Redesigning a minibinder against a bacterial phage tail protein

The binder covered a mostly helical surface of a phage tail protein from bacteria, where charged side chains lay among aromatic and aliphatic ones. Both the structures and the binding outcomes described here were computed from models of the complex, and none was measured.

Target sequence: MLKLNLKREPYWLDLNHGVRVKVKPATTALVMAARHAASVIDGKDHAAAGQRTATLITELAKLAVLAWEGVGDEKGKATSVTPEGIEALMELWPVADAFEREYLAALYLLDAEKNV

Starting minibinder, 65 residues: SDMEYFQGLLAALSEAIYILDNLQNIIYDPEAGEGERREARRIFRKVYRIKRELKRLIMEFLDRQ

Here is the predicted structure of the unmutated complex.
């Protein structure tokens, strides 16, 4: 069954490792906002490209994530989403990779969902 | 060797990231031509699939260690 425009409502993503995040639907506008935030990294070499890519993912998560489960403070107590918490979560390479894969890849790979 | 294989995967991933970053500059440039953006998106999709495969291979390698 092909469902176009399915992501008009917030929904949950499984990031593995016991972590789930509730996100706004991915849009070109959110990606452009994250790109703007990452643009402060302005080098043209491979290191800068890597840093911009990682920053884009983190900033996108800050904009998109509305709630989470499976994330606690240093004592393991459940916590609310904060920008600092998102930064810490995205420093975990497998979690950041899962977010990119589950949130962005569909937008990048499906022409029909790019209303841009 | 295994280490040379792993280092090759990392180098290939770094290159894919670099290419994708450059392509996004075209894709999201309002001043770029429509045909140029369309072609950049086409190439982006191909390179992005390669990036995903490289990450999968890296994860498999790390799981074997």
């Amino acid at each position: 069954m092909l469902k176009l425009n399915l992501k008009r409502e917030p929904y949950w993503l499984d990031l593995n490792h016991g972590v789930r995040v509730k996100v706004k639907p991915a849009t070109t506008a959110l990606v452009m906002a994250a790109r703007h935030a990452a643009s402060v990294i302005d080098g043209k070499d491979h290191a800068a490209a890597g840093q911009r890519t990682a920053t884009l993912i983190t900033e996108l998560a800050k904009l998109a994530v509305l709630a989470w489960e499976g994330v606690g403070d240093e004592k393991g107590k459940a916590t609310s989403v904060t920008p600092e918490g998102i930064e810490a979560l995205m420093e975990l390479w497998p979690v950041a990779d899962a977010f990119e894969r589950e949130y962005l890849a569909a937008l990048y790979l499906l022409d029909a969902e790019k209303n841009v | 060797s295994d280490m040379e294989y792993f280092q090759g995967l990392l180098a290939a991933l770094s290159e894919a990231i670099y290419i994708l970053d450059n392509l996004q500059n075209i894709i999201y440039d309002p001043e770029a031509g429509e045909g140029e953006r369309r072609e950049a998106r086409r190439i982006f999709r191909k390179v992005y699939r390669i990036k995903r495969e490289l990450k999968r291979l890296i994860m498999e390698f790390l799981d074997r260690q």

Each trial mutated the best design so far, called the incumbent, and was judged against it. Mutated positions always refer to the binder.

The first trial changed R to L at position 52, in helix 2, and binding was predicted to improve. The arginine had formed salt bridges with target D97 and E100, but it also lay against the positively charged target R101. Leucine only grazed target A105 and L109. Relief from charge repulsion may have outweighed the lost salt bridges, and the mutation was kept.

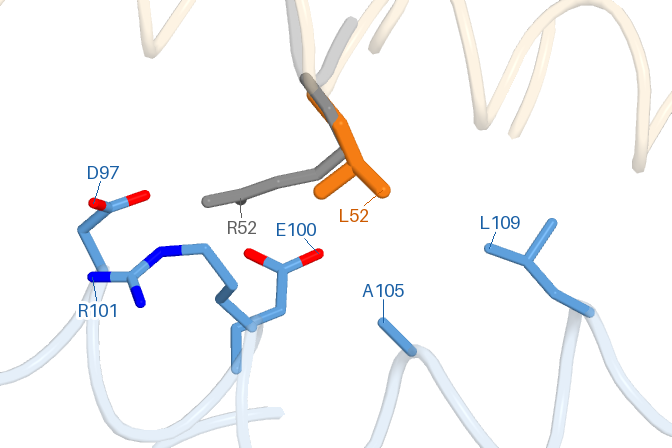
R to L at position 52, with the old side chain in gray, the new one in orange, and target D97, E100, R101, A105 and L109 in blue. The close-ups each come from a single predicted structure, whose polar contacts are dashed; the discussion ignores those that don't recur across predictions.

Against the new incumbent, D to A at position 21, in helix 1, was predicted to make a far poorer binder. The aspartate had rested on target A49 and paired with target R52. With alanine, the binder could not be placed reliably, which suggested that the charge pair helped anchor this helix.

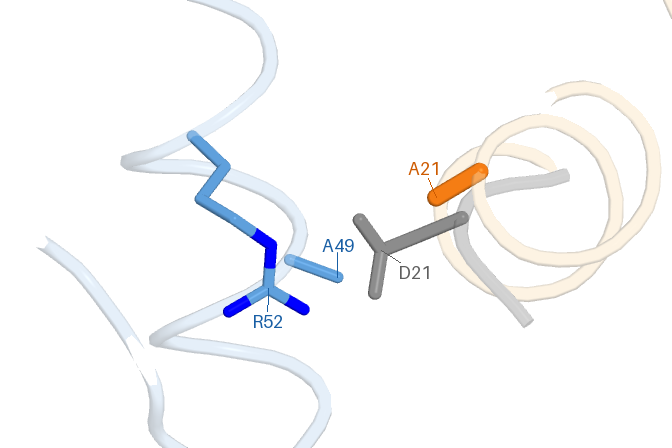
D to A at position 21, beside target A49 and R52.

With Y to I at position 18, also in helix 1, modelled binding was much poorer. The tyrosine had lain against target D45 and H46, whereas the variant had no dependable binding arrangement. A shorter, branched side chain probably could not replace the broad face of the ring.

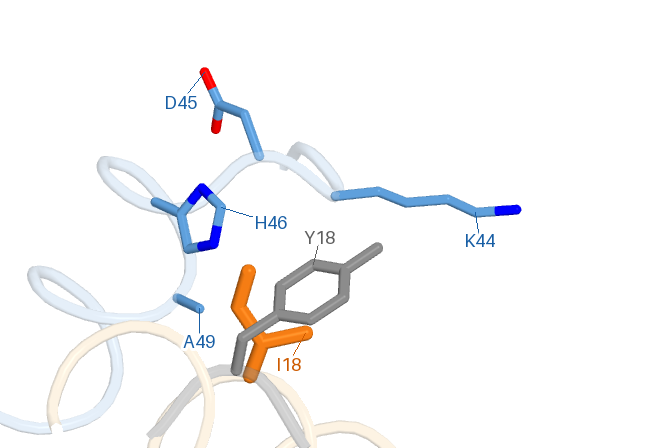
Y to I at position 18, with target K44, D45, H46 and A49.

Next to the incumbent, the variant with F to Y at position 6 was predicted to bind better. Neither ring at this helix 1 site made lasting contact with the target. Binder E15 gained packing against target H46, but the contacts did not reveal how the added hydroxyl helped. The tyrosine was carried forward.

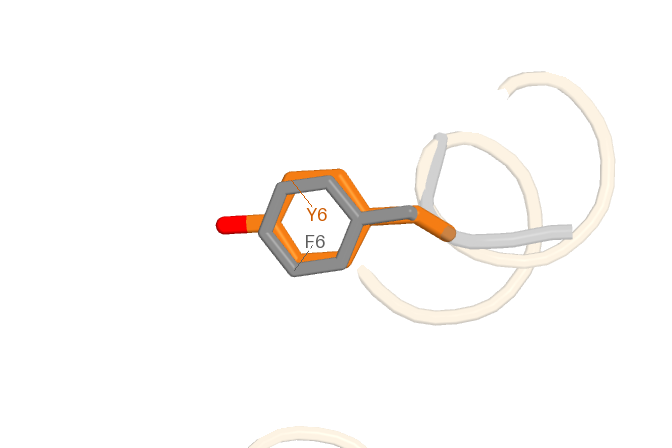
F to Y at position 6, with no target residue close enough to draw.

When R to I at position 38 was tried, the prediction came out about level with the incumbent. Neither side chain engaged the target steadily from this part of helix 2. Binder R45 picked up a contact with target A112, to no evident benefit, and the mutation was not kept.

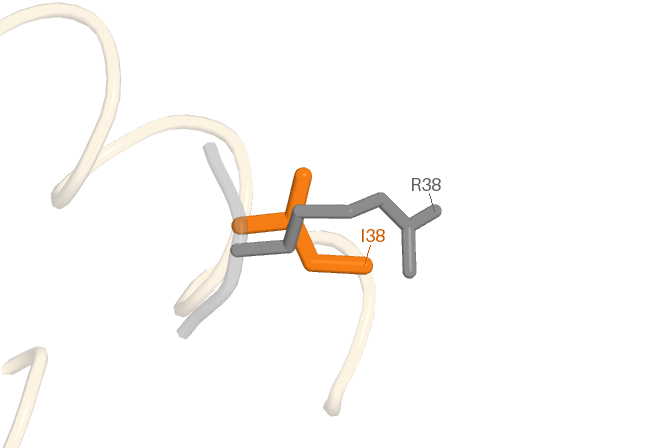
R to I at position 38, with no target residue in drawing range.

Taking on both R to K at position 41 and Y to K at position 48, in helix 2, brought a large predicted loss of binding. Position 41 had no stable target contact before or after. Binder Y48 had hydrogen-bonded to target E100 and packed against it and target A105, Y108 and L109. Lysine kept only E100, now with a salt bridge.

Elsewhere, binder Q24 switched its hydrogen bond from target Y108 to target R35, and binder L52 met target R101, while binder I17 and R45 lost target T53 and L109, respectively. Losing the ring seemed the likeliest cause, although the two mutations were not separated.

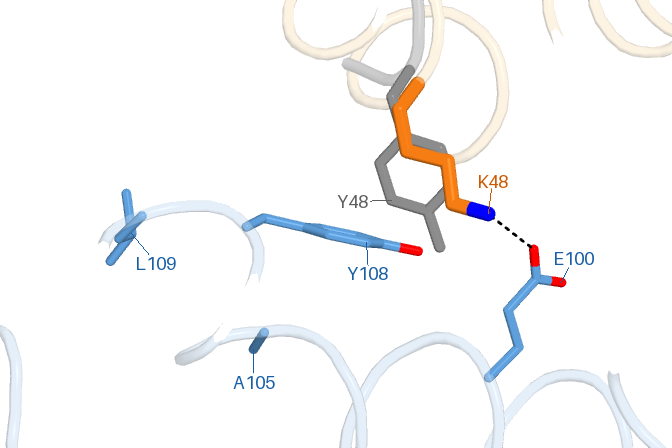
Y to K at position 48, with target E100, A105, Y108 and L109.

Changing K to L at position 55, in helix 2, was expected to compromise binding. The lysine had packed against target W93 and D97 and formed salt bridges with target D97 and E100. Leucine retained only W93, so hydrophobic contact alone was apparently not enough beside this acidic pair.

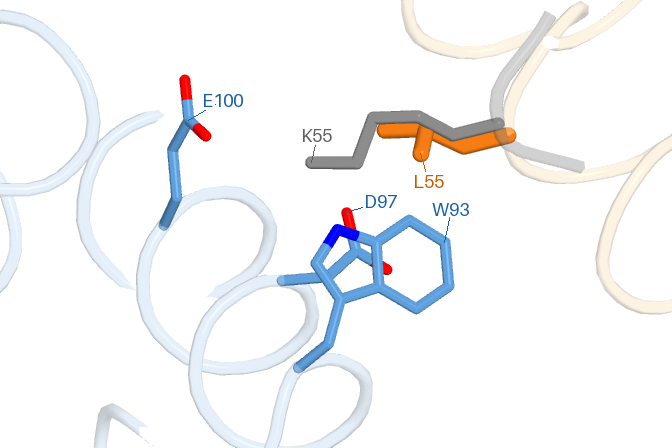
K to L at position 55, with target W93, D97 and E100.

Against the incumbent, Q to S at position 24 together with K to Y at position 51 was predicted to make a better binder. In helix 1, serine kept a backbone hydrogen bond with target R35 and replaced glutamine's bond to target Y108 with another to R35. In helix 2, tyrosine traded lysine's salt bridge with target E100 for a hydrogen bond and packing against the same residue.

Binder I17 also shifted from target T53 to A49, and binder L52 gained packing and a backbone hydrogen bond with target R101. The helices may have settled into a better fit, but neither mutation could be credited alone. Both were kept.

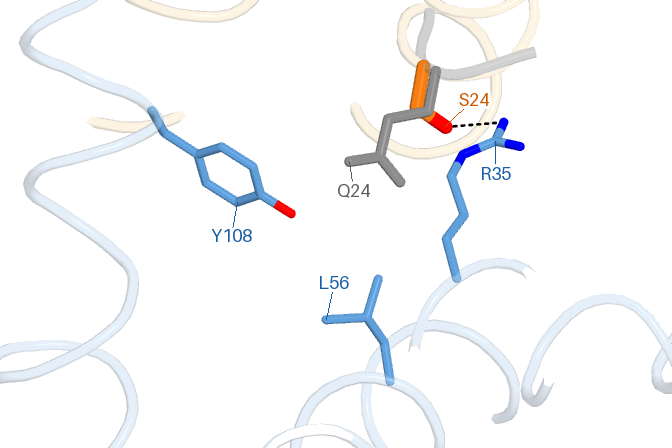
Q to S at position 24, with target R35, L56 and Y108.

With R to F at position 56, computed binding was comparable to the incumbent's. Both side chains merely brushed target R101 from helix 2, perhaps too lightly for charge or shape to matter. The arginine stayed.

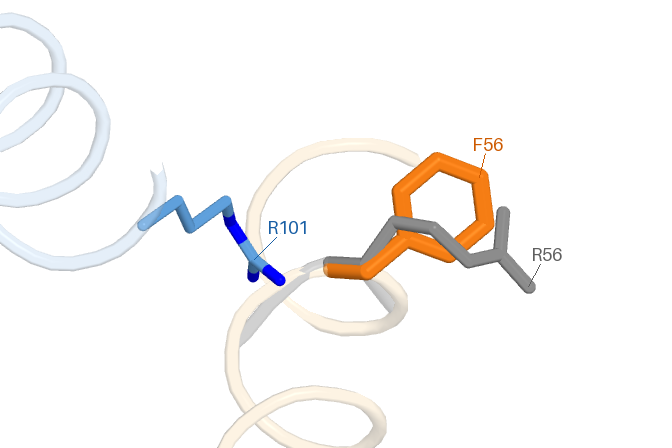
R to F at position 56, near target R101.

Next to the incumbent, the variant with Y to A at position 51 was predicted to bind far worse. Alanine lost the hydrogen bond and packing with target E100, and the binder sat differently on the target. The tyrosine therefore seemed to help hold this design in place, as a methyl group could not.

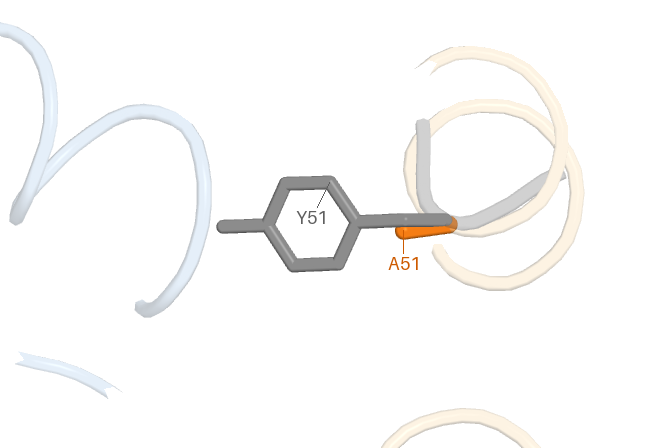
Y to A at position 51, with the old binder laid onto the new pose and no target residue close enough to draw.

When K to N at position 55 was tried, the prediction fell far behind the incumbent. Lysine had spanned target W93, D97 and E100, but asparagine gave no trustworthy model of the complex. Like leucine it lacked the charge, and it also had little hydrocarbon to offer the tryptophan, which may explain the larger setback.

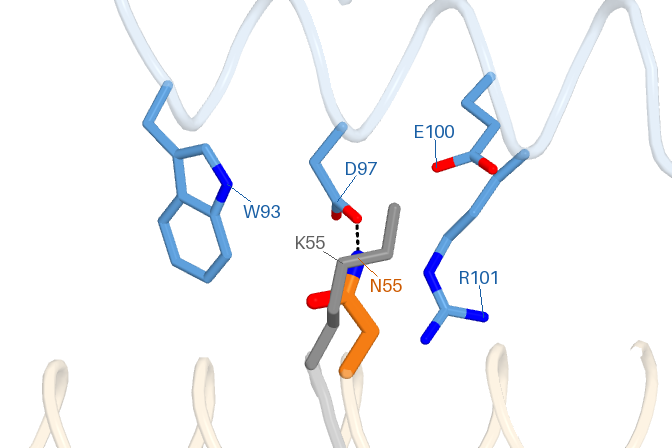
K to N at position 55, with target W93, D97, E100 and R101.

Taking on E to M at position 34 produced essentially no change in predicted binding. This helix 2 position had no persistent target contact as either an acidic or a hydrophobic residue, and the glutamate was retained.

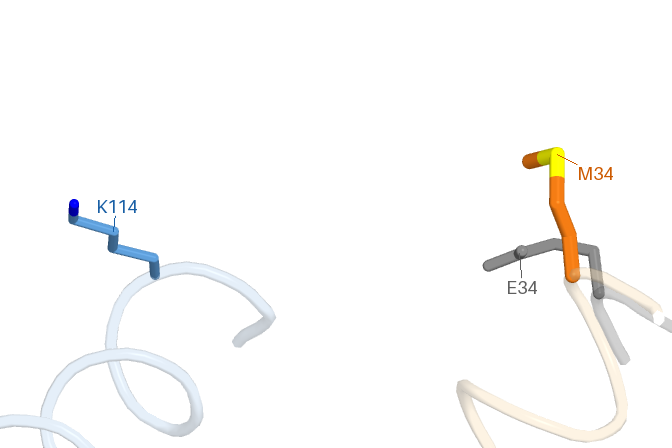
E to M at position 34, with target K114.

Combining Y to G at position 48 with L to K at position 52 was expected to compromise binding severely. The tyrosine had bonded to target E100 and covered target A105, Y108 and L109, while the leucine had leaned on target R101. The variant could not be positioned with confidence. Glycine removed the ring and may have loosened the helix, and lysine returned a positive charge to the site facing R101. Either or both could have been responsible.

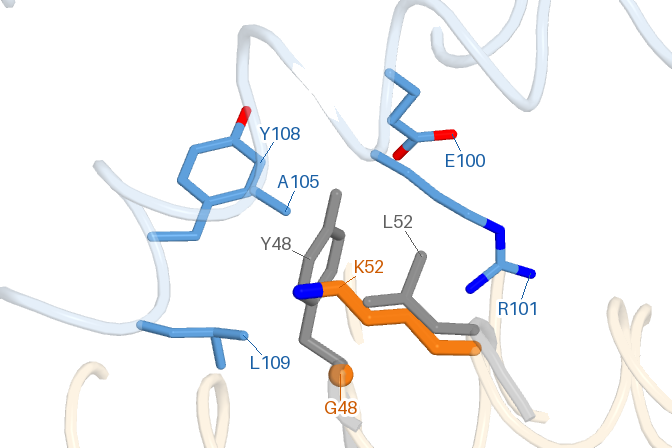
Y to G at position 48 and L to K at position 52, laid onto the earlier design's pose, with target E100, R101, A105, Y108 and L109.

Against the incumbent, L to Q at position 52 was predicted to make a poorer binder. Leucine's packing and backbone hydrogen bond with target R101 gave way to glancing contacts with target D97, E100, R101 and A105, and binder M59 lost target P94. Since glutamine is also uncharged, leucine's advantage probably involved its nonpolar shape as well as its neutrality.

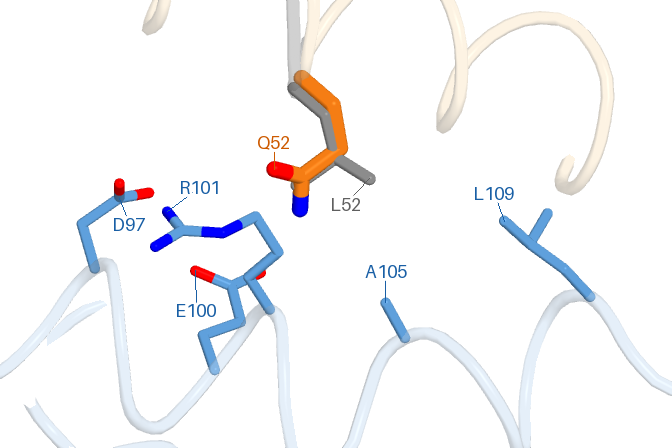
L to Q at position 52, with target D97, E100, R101, A105 and L109.

With Y to R at position 18, modelled binding was poorer. Arginine hydrogen-bonded to target H46 and packed against it and target A49, but lost tyrosine's contact with target D45 and formed no salt bridge there. Its long side chain and flat tip may have imitated the ring better than isoleucine had, though still imperfectly.

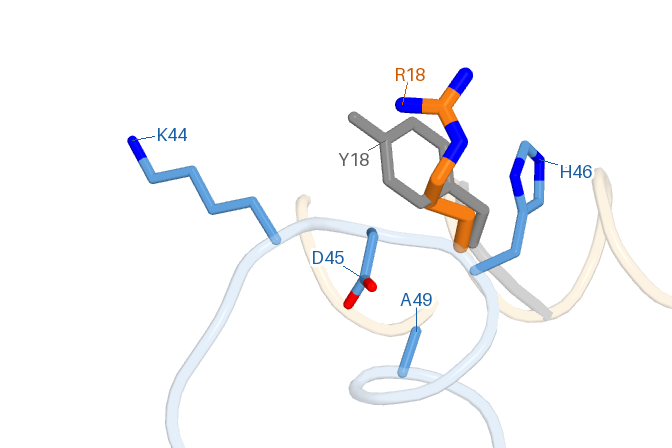
Y to R at position 18, with target K44, D45, H46 and A49.

Next to the incumbent, the variant with Y to R at position 48 was predicted to bind far worse. Arginine formed a salt bridge with target E100 and still touched target Y108, but gave up target A105 and L109. Binder R45 and R49 also lost L109, and binder S24 lost its backbone hydrogen bond with target R35. As with lysine, a charge pair apparently could not make up for the ring's packing.

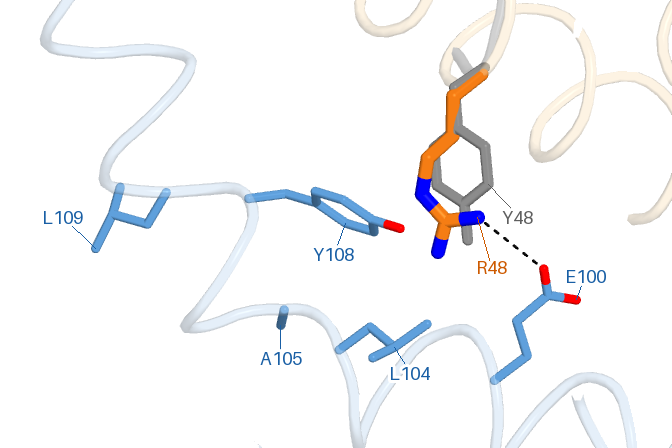
Y to R at position 48, with target E100, L104, A105, Y108 and L109.

The best design overall carried F to Y at position 6, Q to S at position 24, K to Y at position 51 and R to L at position 52. It had a confidently modelled interface and was predicted to bind far better than the starting design.

Final sequence: SDMEYYQGLLAALSEAIYILDNLSNIIYDPEAGEGERREARRIFRKVYRIYLELKRLIMEFLDRQ

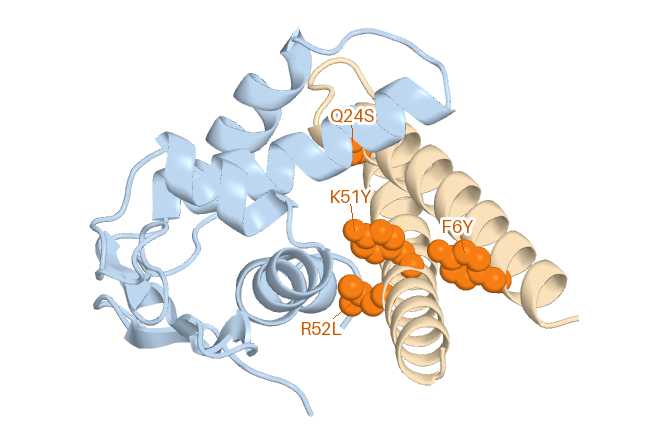
The whole final complex, with the target in pale blue, the binder in pale orange and the side chains that differ from the start as orange spheres.

On binder helix 1, the predictions favored tyrosine at position 18 against target D45 and H46, and aspartate at position 21 opposite target R52. Serine at position 24, bonded to target R35, was favored only as part of a pair, and tyrosine at position 6 helped for unclear reasons. On helix 2, they favored tyrosines at positions 48 and 51, both bonded to target E100, with the first also covering target A105, Y108 and L109. Position 52 did best with nonpolar leucine against target R101, and position 55 with lysine, which reached both target W93 and the acidic D97 and E100.

The predictions argued against trading the interface tyrosines for small, branched or basic residues, removing the charges at positions 21 and 55, or placing a polar or positive side chain at position 52. Hydrophobic replacements at positions 34, 38 and 56, which had little or no target contact, offered no predicted gain.